Scientist: A tyrosine on a strand, with a phenylalanine beside it in a loop, marks this site on the target, a bacterial pyrimidine/purine nucleoside phosphorylase.

The target sequence is MSEPTSTYANVTLDPRANVYFDGKCVSHNFHLADGTRKSAGVILPATLNFGTVAPEVMELHSGACRVRLAGGEDWTSYGAGDSFSVPGDSSFDIEVTEAVSYVCHYG

The starting nanobody is QVQLQESGGGLVQPGGSLTLSCAASGYTFKYFGMGWFRQAPGKENEGVAAINWGDGSTTYADSVKGRFTISRDNAKDTVYLRMNSLKPEDTAIYYCASSPGDTVTPSNALYWGQGTQVTVSS

This is the structural model for those sequences.
């Protein structure tokens, strides 16, 4: 049983990709009809760090990774169907072992 | 909220120097790549210089190498662009930009300042 498929109708998609870490992470911003911004993207196998402004929820649809939040020592494993939260005004390390597909929720 | 505020622009003669500053607030500056972009009248926005949040490594557009220097002061939440040997083709609005990744590029700059005008004219 796969996780429920999420689809987004009637969104405004920015066709220009955000490209981080020489292509190890690529995402597109999109906006819901009410103006809410989200992003959808892929992270290839690598260990990366991202800074945050707003709190983020990373909703994973495929792949495997471990995440360590700034100021902590513990890595937590996540896979398809999982979500993890990152505080705003902070950062997180993500170690991807199988390419991750995700939607990022801000706020 | 994220705010990036540029300053230090102005009118300068060819061969002159300026230092631009960009003060950041509303987020933890040290976790973000920072950089400078510019847009001349009728031209596309272009990357000028960028500095990595981690190791502080820098990159420059070919047109400014050897003349411009980017630096950052994480204690003051400020990034700088020292511009020497200015040419008329350096005339543009200069924008500070920030990325949640390791550095800032045209394809990942998410937060922008309002810009500061640099005019190089005799």
């Amino acid at each position: 049983m796969s996780e429920p498929t999420s689809t987004y109708a009637n969104v405004t998609l920015d066709p220009r990709a955000n490209v981080y870490f020489d292509g190890k992470c690529v995402s597109h911003n999109f906006h819901l009809a009410d103006g809410t911004r989200k992003s959808a993207g892929v992270i290839l196998p690598a260990t990366l760090n991202f800074g945050t402004v707003a709190p983020e929820v990373m909703e994973l649809h495929s792949g495997a990774c471990r995440v360590r939040l700034a100021g902590g020592e513990d890595w937590t494993s996540y896979g398809a169907g999982d979500s993890f939260s990152v505080p705003g005004d902070s950062s997180f390390d993500i170690e991807v072992t199988e390419a991750v597909s995700y939607v990022c929720h801000y706020g | 909220q994220v705010q990036l505020q540029e300053s230090g622009g102005g009118l300068v003669q060819p061969g002159g120097s300026l230092t631009l500053s960009c003060a950041a607030s509303g987020y933890t500056f040290k976790y973000f790549g920072m950089g400078w972009f510019r847009q001349a009248p009728g031209k596309e926005n272009e990357g000028v210089a960028a500095i990595n949040w981690g190791d502080g490594s820098t990159t420059y557009a070919d047109s400014v190498k050897g003349r411009f220097t980017i630096s950052r002061d994480n204690a003051k939440d400020t990034v700088y662009l020292r511009m020497n040997s200015l040419k008329p083709e350096d005339t543009a609005i200069y924008y500070c930009a920030s990325s949640p990744g390791d550095t800032v590029t045209p394809s990942n700059a998410l937060y922008w300042g309002q810009g500061t005008q640099v005019t190089v004219s005799s």

Colleague: Every structure and effect here is a prediction, and none comes from a binding measurement.

Scientist: What does W53N do in the binder's CDR2?

Colleague: It is expected to enhance affinity greatly, and is carried forward. Binder Trp53 rests against target Asn49, which the asparagine only grazes, and binder Tyr31 gains contact with target Asp89. Removing the bulky ring may let CDR1 settle more comfortably.

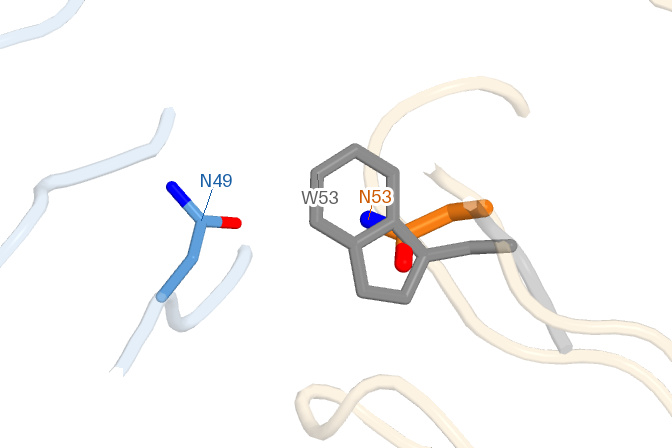
W53N beside target Asn49, with the old side chain gray, the new one orange and target residues blue. The close-ups each come from a single predicted structure, whose polar contacts are dashed; a bond that most other predictions lack is treated as absent in the text.

Scientist: And D102G, in CDR3?

Colleague: This substitution is expected to enhance affinity, so it joins the best design so far. The aspartate lies against target Phe21, while glycine hardly reaches it. The gain may come from taking a charge away from a nonpolar ring, or from freeing the loop's backbone.

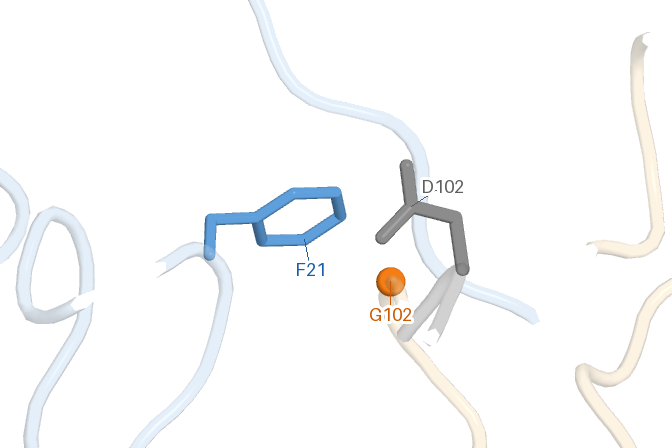
D102G beside target Phe21.

Scientist: What about G102S at that same position?

Colleague: Serine is expected to reduce affinity, and Gly102 stays. Both only brush target Phe21, so the contacts don't explain the difference. The loop may favor a bend that glycine adopts more easily.

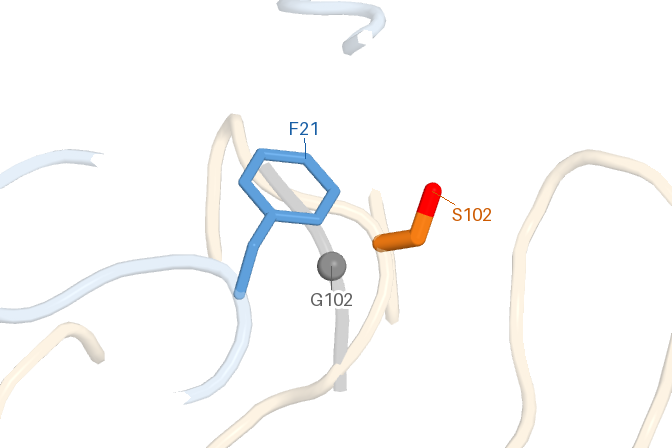
G102S beside target Phe21.

Scientist: How does N108L, further along CDR3, fare?

Colleague: A large reduction in affinity is expected. Binder Asn108 hydrogen-bonds to the backbone of target Val19 and sits against Tyr20. The leucine variant cannot be placed reliably, plausibly because a hydrocarbon side chain cannot supply that bond.

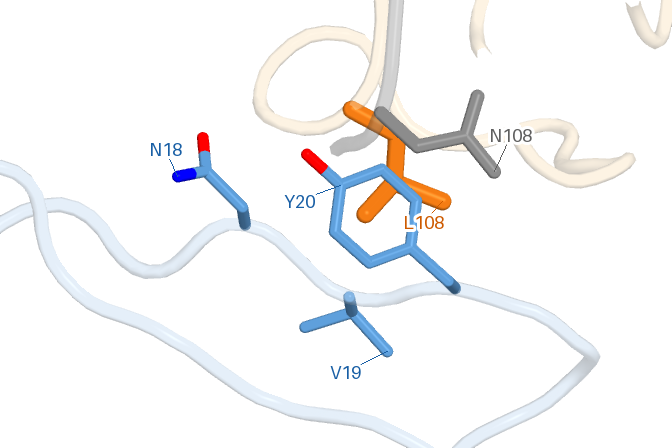
N108L with target Asn18, Val19 and Tyr20.

Scientist: What happens with F32L in CDR1?

Colleague: It is expected to reduce affinity sharply. Binder Phe32 covers target Gly51, Thr52 and Val53, whereas leucine keeps only Gly51, and binder Thr28 loses its contact with target Asp89. The broad, flat ring seems to seat the loop along this stretch.

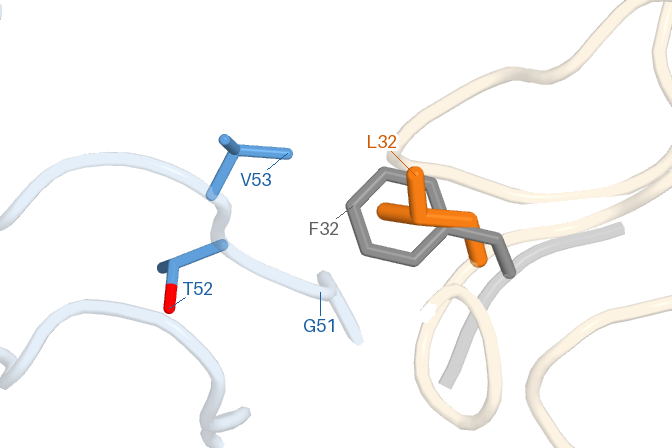
F32L with target Gly51, Thr52 and Val53.

Scientist: And T28Y, in the same loop?

Colleague: Expected affinity falls far below that of the best design so far. Threonine and tyrosine both lean on target Asp89, so the contacts offer no clear reason. The larger ring may simply be hard to accommodate.

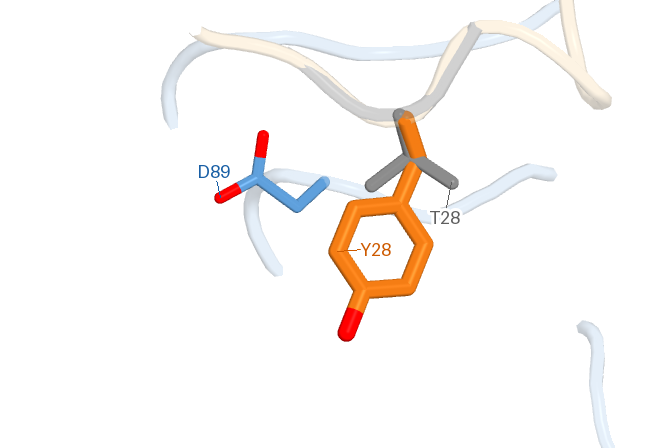
T28Y beside target Asp89.

Scientist: What does Y31H do, also in CDR1?

Colleague: It is expected to reduce affinity. Binder Tyr31 spans target Asp89, Ser90 and Ser91. Histidine keeps both serines and adds a hydrogen bond to Ser91, but gives up Asp89. The tyrosine's longer reach appears to be worth more than the new bond.

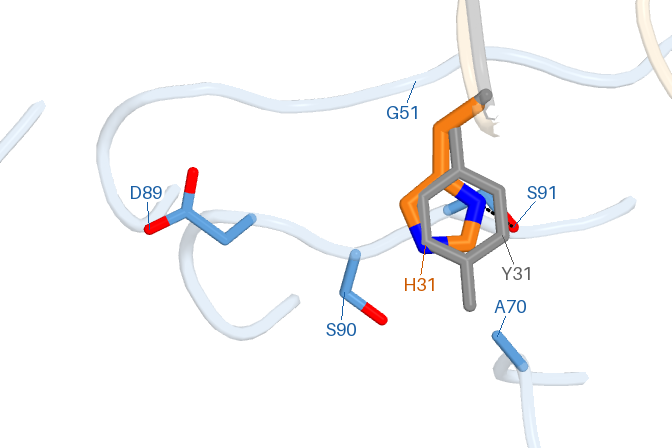
Y31H with target residues including Asp89, Ser90 and Ser91.

Scientist: Back in CDR3, what about N108M?

Colleague: Methionine is expected to reduce affinity greatly, and the variant's position on the target is uncertain. Though more flexible than leucine, it likewise lacks the amide that bonds to the backbone of target Val19. Together, these variants suggest that nonpolar bulk cannot replace that bond.

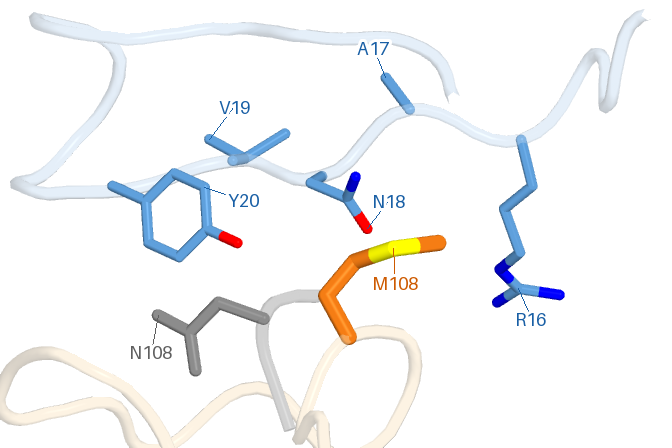
N108M laid onto the earlier design's pose, with target Arg16 through Tyr20.

Scientist: And S99D, near the start of CDR3?

Colleague: A steep drop in affinity is predicted. Binder Ser99 makes only glancing contact with target Tyr20, yet with aspartate no dependable arrangement emerges. Perhaps a larger, charged group disturbs the loop or loses water without finding a partner.

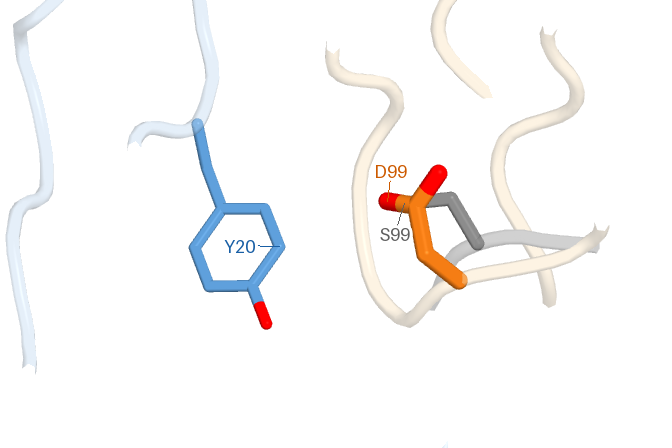
S99D beside target Tyr20.

Scientist: What comes of P100F next door?

Colleague: It is expected to reduce affinity substantially. Binder Pro100 nestles against target Tyr20 while its backbone hydrogen-bonds to that of target Gly51. The variant has no trustworthy placement, possibly because the large ring crowds those backbones apart.

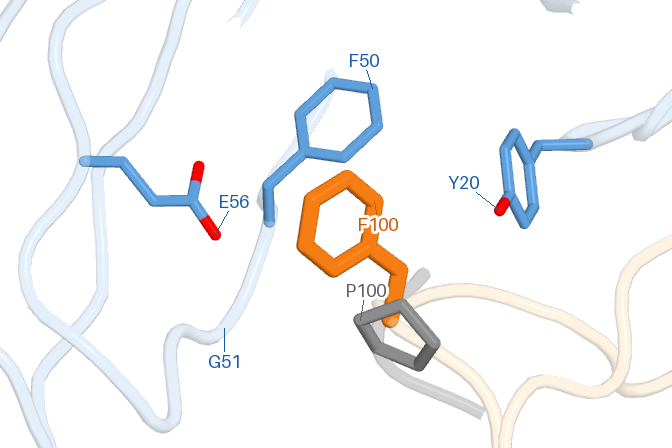
P100F with target Tyr20, Phe50, Gly51 and Glu56.

Scientist: How about G101A, also in CDR3?

Colleague: The added methyl group is expected to reduce affinity greatly. Binder Gly101 skims target Tyr20, Phe21, Asn49 and Phe50, while alanine presses against Tyr20, Phe21 and Phe50. Closer contact need not help, and here it may mean crowding or backbone strain.

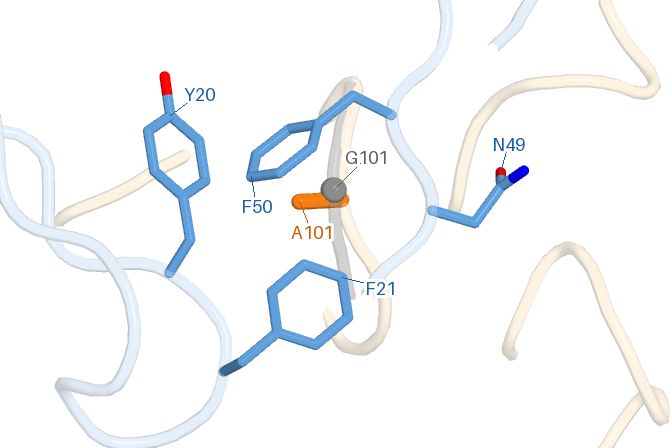
G101A among target Tyr20, Phe21, Asn49 and Phe50.

Scientist: What does Y27D do in CDR1?

Colleague: Affinity is expected to be much reduced. Binder Tyr27 lies against target Val53, whereas aspartate makes no lasting contact. Binder Asn53 gains a hydrogen bond to the backbone of target Asn49, but that apparently cannot make up for losing a ring against the nonpolar valine.

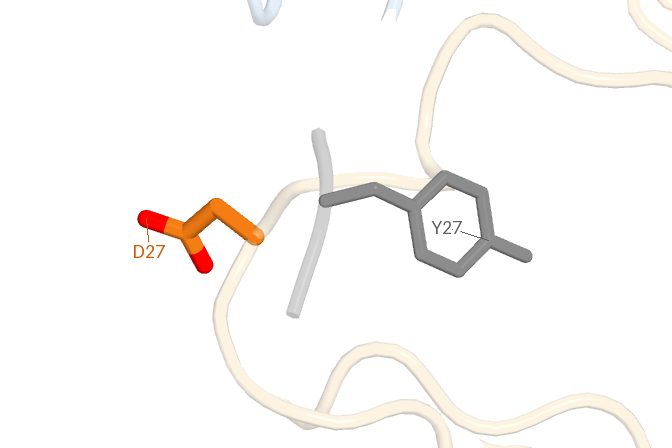
Y27D with the old binder laid onto the new pose and no target residue near enough to draw.

Scientist: And P100D in CDR3?

Colleague: Predicted affinity is essentially unchanged, so Pro100 stays. Aspartate keeps the contact with target Tyr20 and the backbone bond to Gly51. It adds a hydrogen bond to Tyr20 but sits near the negative charge of target Glu56, and these effects may cancel. Compared with phenylalanine, this suggests that compact size matters more than proline itself.

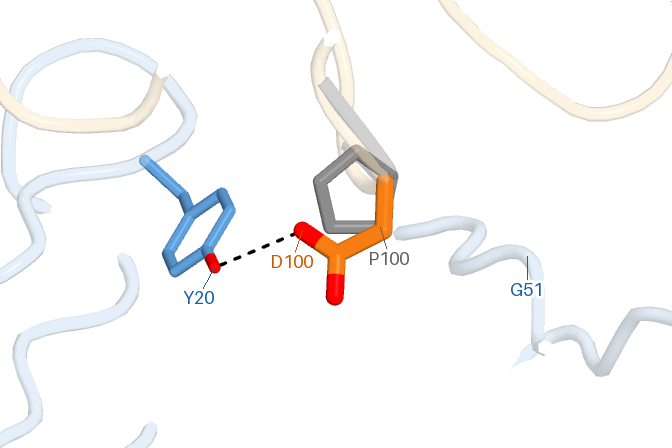
P100D with target Tyr20 and Gly51.

Scientist: What about F32Y in CDR1?

Colleague: This substitution is expected to reduce affinity severely. Phenylalanine's fit over target Gly51, Thr52 and Val53 gives way to an uncertain placement. The added hydroxyl may lack room or a bonding partner, so being aromatic seems insufficient.

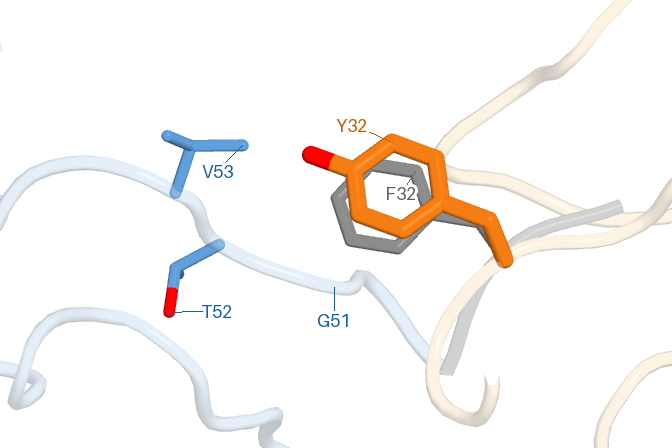
F32Y with target Gly51, Thr52 and Val53.

Scientist: How does L110A, late in CDR3, fare?

Colleague: It is expected to enhance affinity and becomes part of the best design so far. Binder Leu110 only grazes target Asn18 and Tyr20, and alanine has no persistent contact. No new interaction explains the gain, though trimming a little-used side chain may help the loop settle.

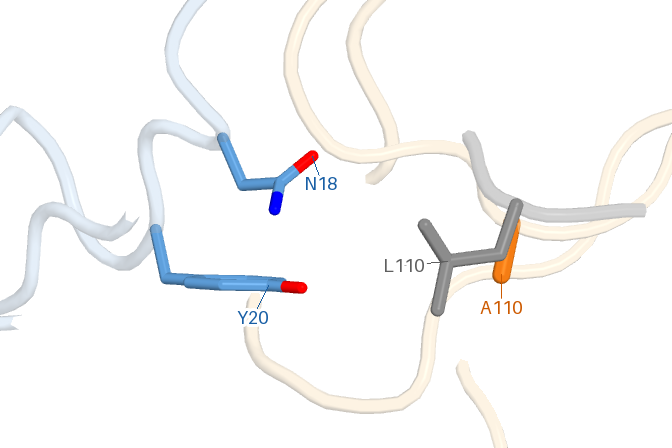
L110A with target Asn18 and Tyr20.

Scientist: With Ala110 in place, what does G102S do?

Colleague: Here it is expected to reduce affinity greatly, so glycine is kept. Serine brushes target Phe21, as glycine does, and now Asn49 too. Such faint contacts don't account for the larger penalty, but both serine variants fit a loop that prefers glycine's flexibility.

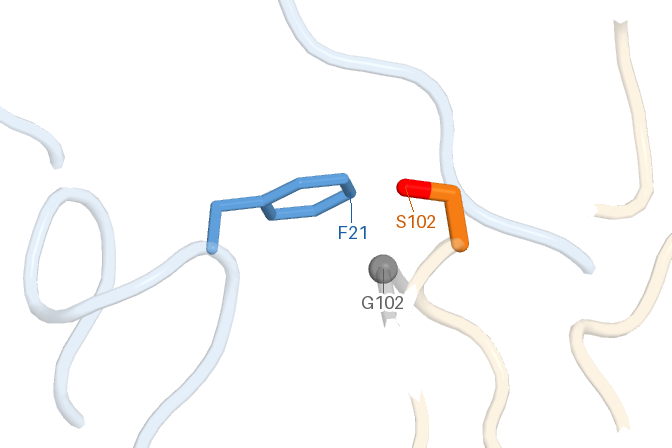
G102S in the Ala110 design, beside target Phe21.

Scientist: Which design is best overall?

Colleague: The one carrying W53N, D102G and L110A. Together they are expected to enhance affinity greatly over the start, and the interface is modelled with confidence.

Its sequence is QVQLQESGGGLVQPGGSLTLSCAASGYTFKYFGMGWFRQAPGKENEGVAAINNGDGSTTYADSVKGRFTISRDNAKDTVYLRMNSLKPEDTAIYYCASSPGGTVTPSNAAYWGQGTQVTVSS

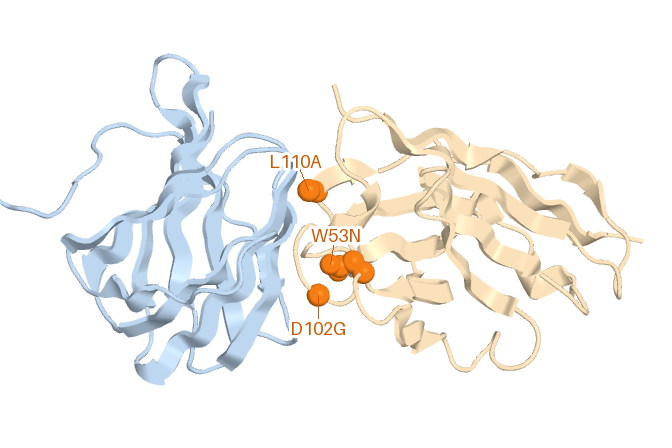
The whole final complex, with the target pale blue, the binder pale orange and side chains that differ from the start as orange spheres.

Scientist: So what does this target want from a binder?

Colleague: In CDR1, the predictions favor rings: Tyr27 on target Val53, Phe32 across target Gly51 to Val53, and Tyr31 along target Asp89 to Ser91, with a small Thr28 beside that aspartate. Binder Val2 and Tyr111 also meet target Val53, though no variant tests them.

In CDR3, they favor hydrogen bonds to the target's backbone. A compact residue at binder position 100 pairs with target Gly51 and rests on Tyr20, while the binder's Ser107 backbone and Asn108 side chain engage target Val19. Small residues are preferred nearby, namely binder Ser99, Gly101, Gly102 and Ala110, and in CDR2 asparagine is preferred to tryptophan at 53.

The predictions argue against bulky rings at binder positions 28 and 100, aspartate at 27 or 99, histidine at 31, leucine or tyrosine at 32, and nonpolar replacements for Asn108.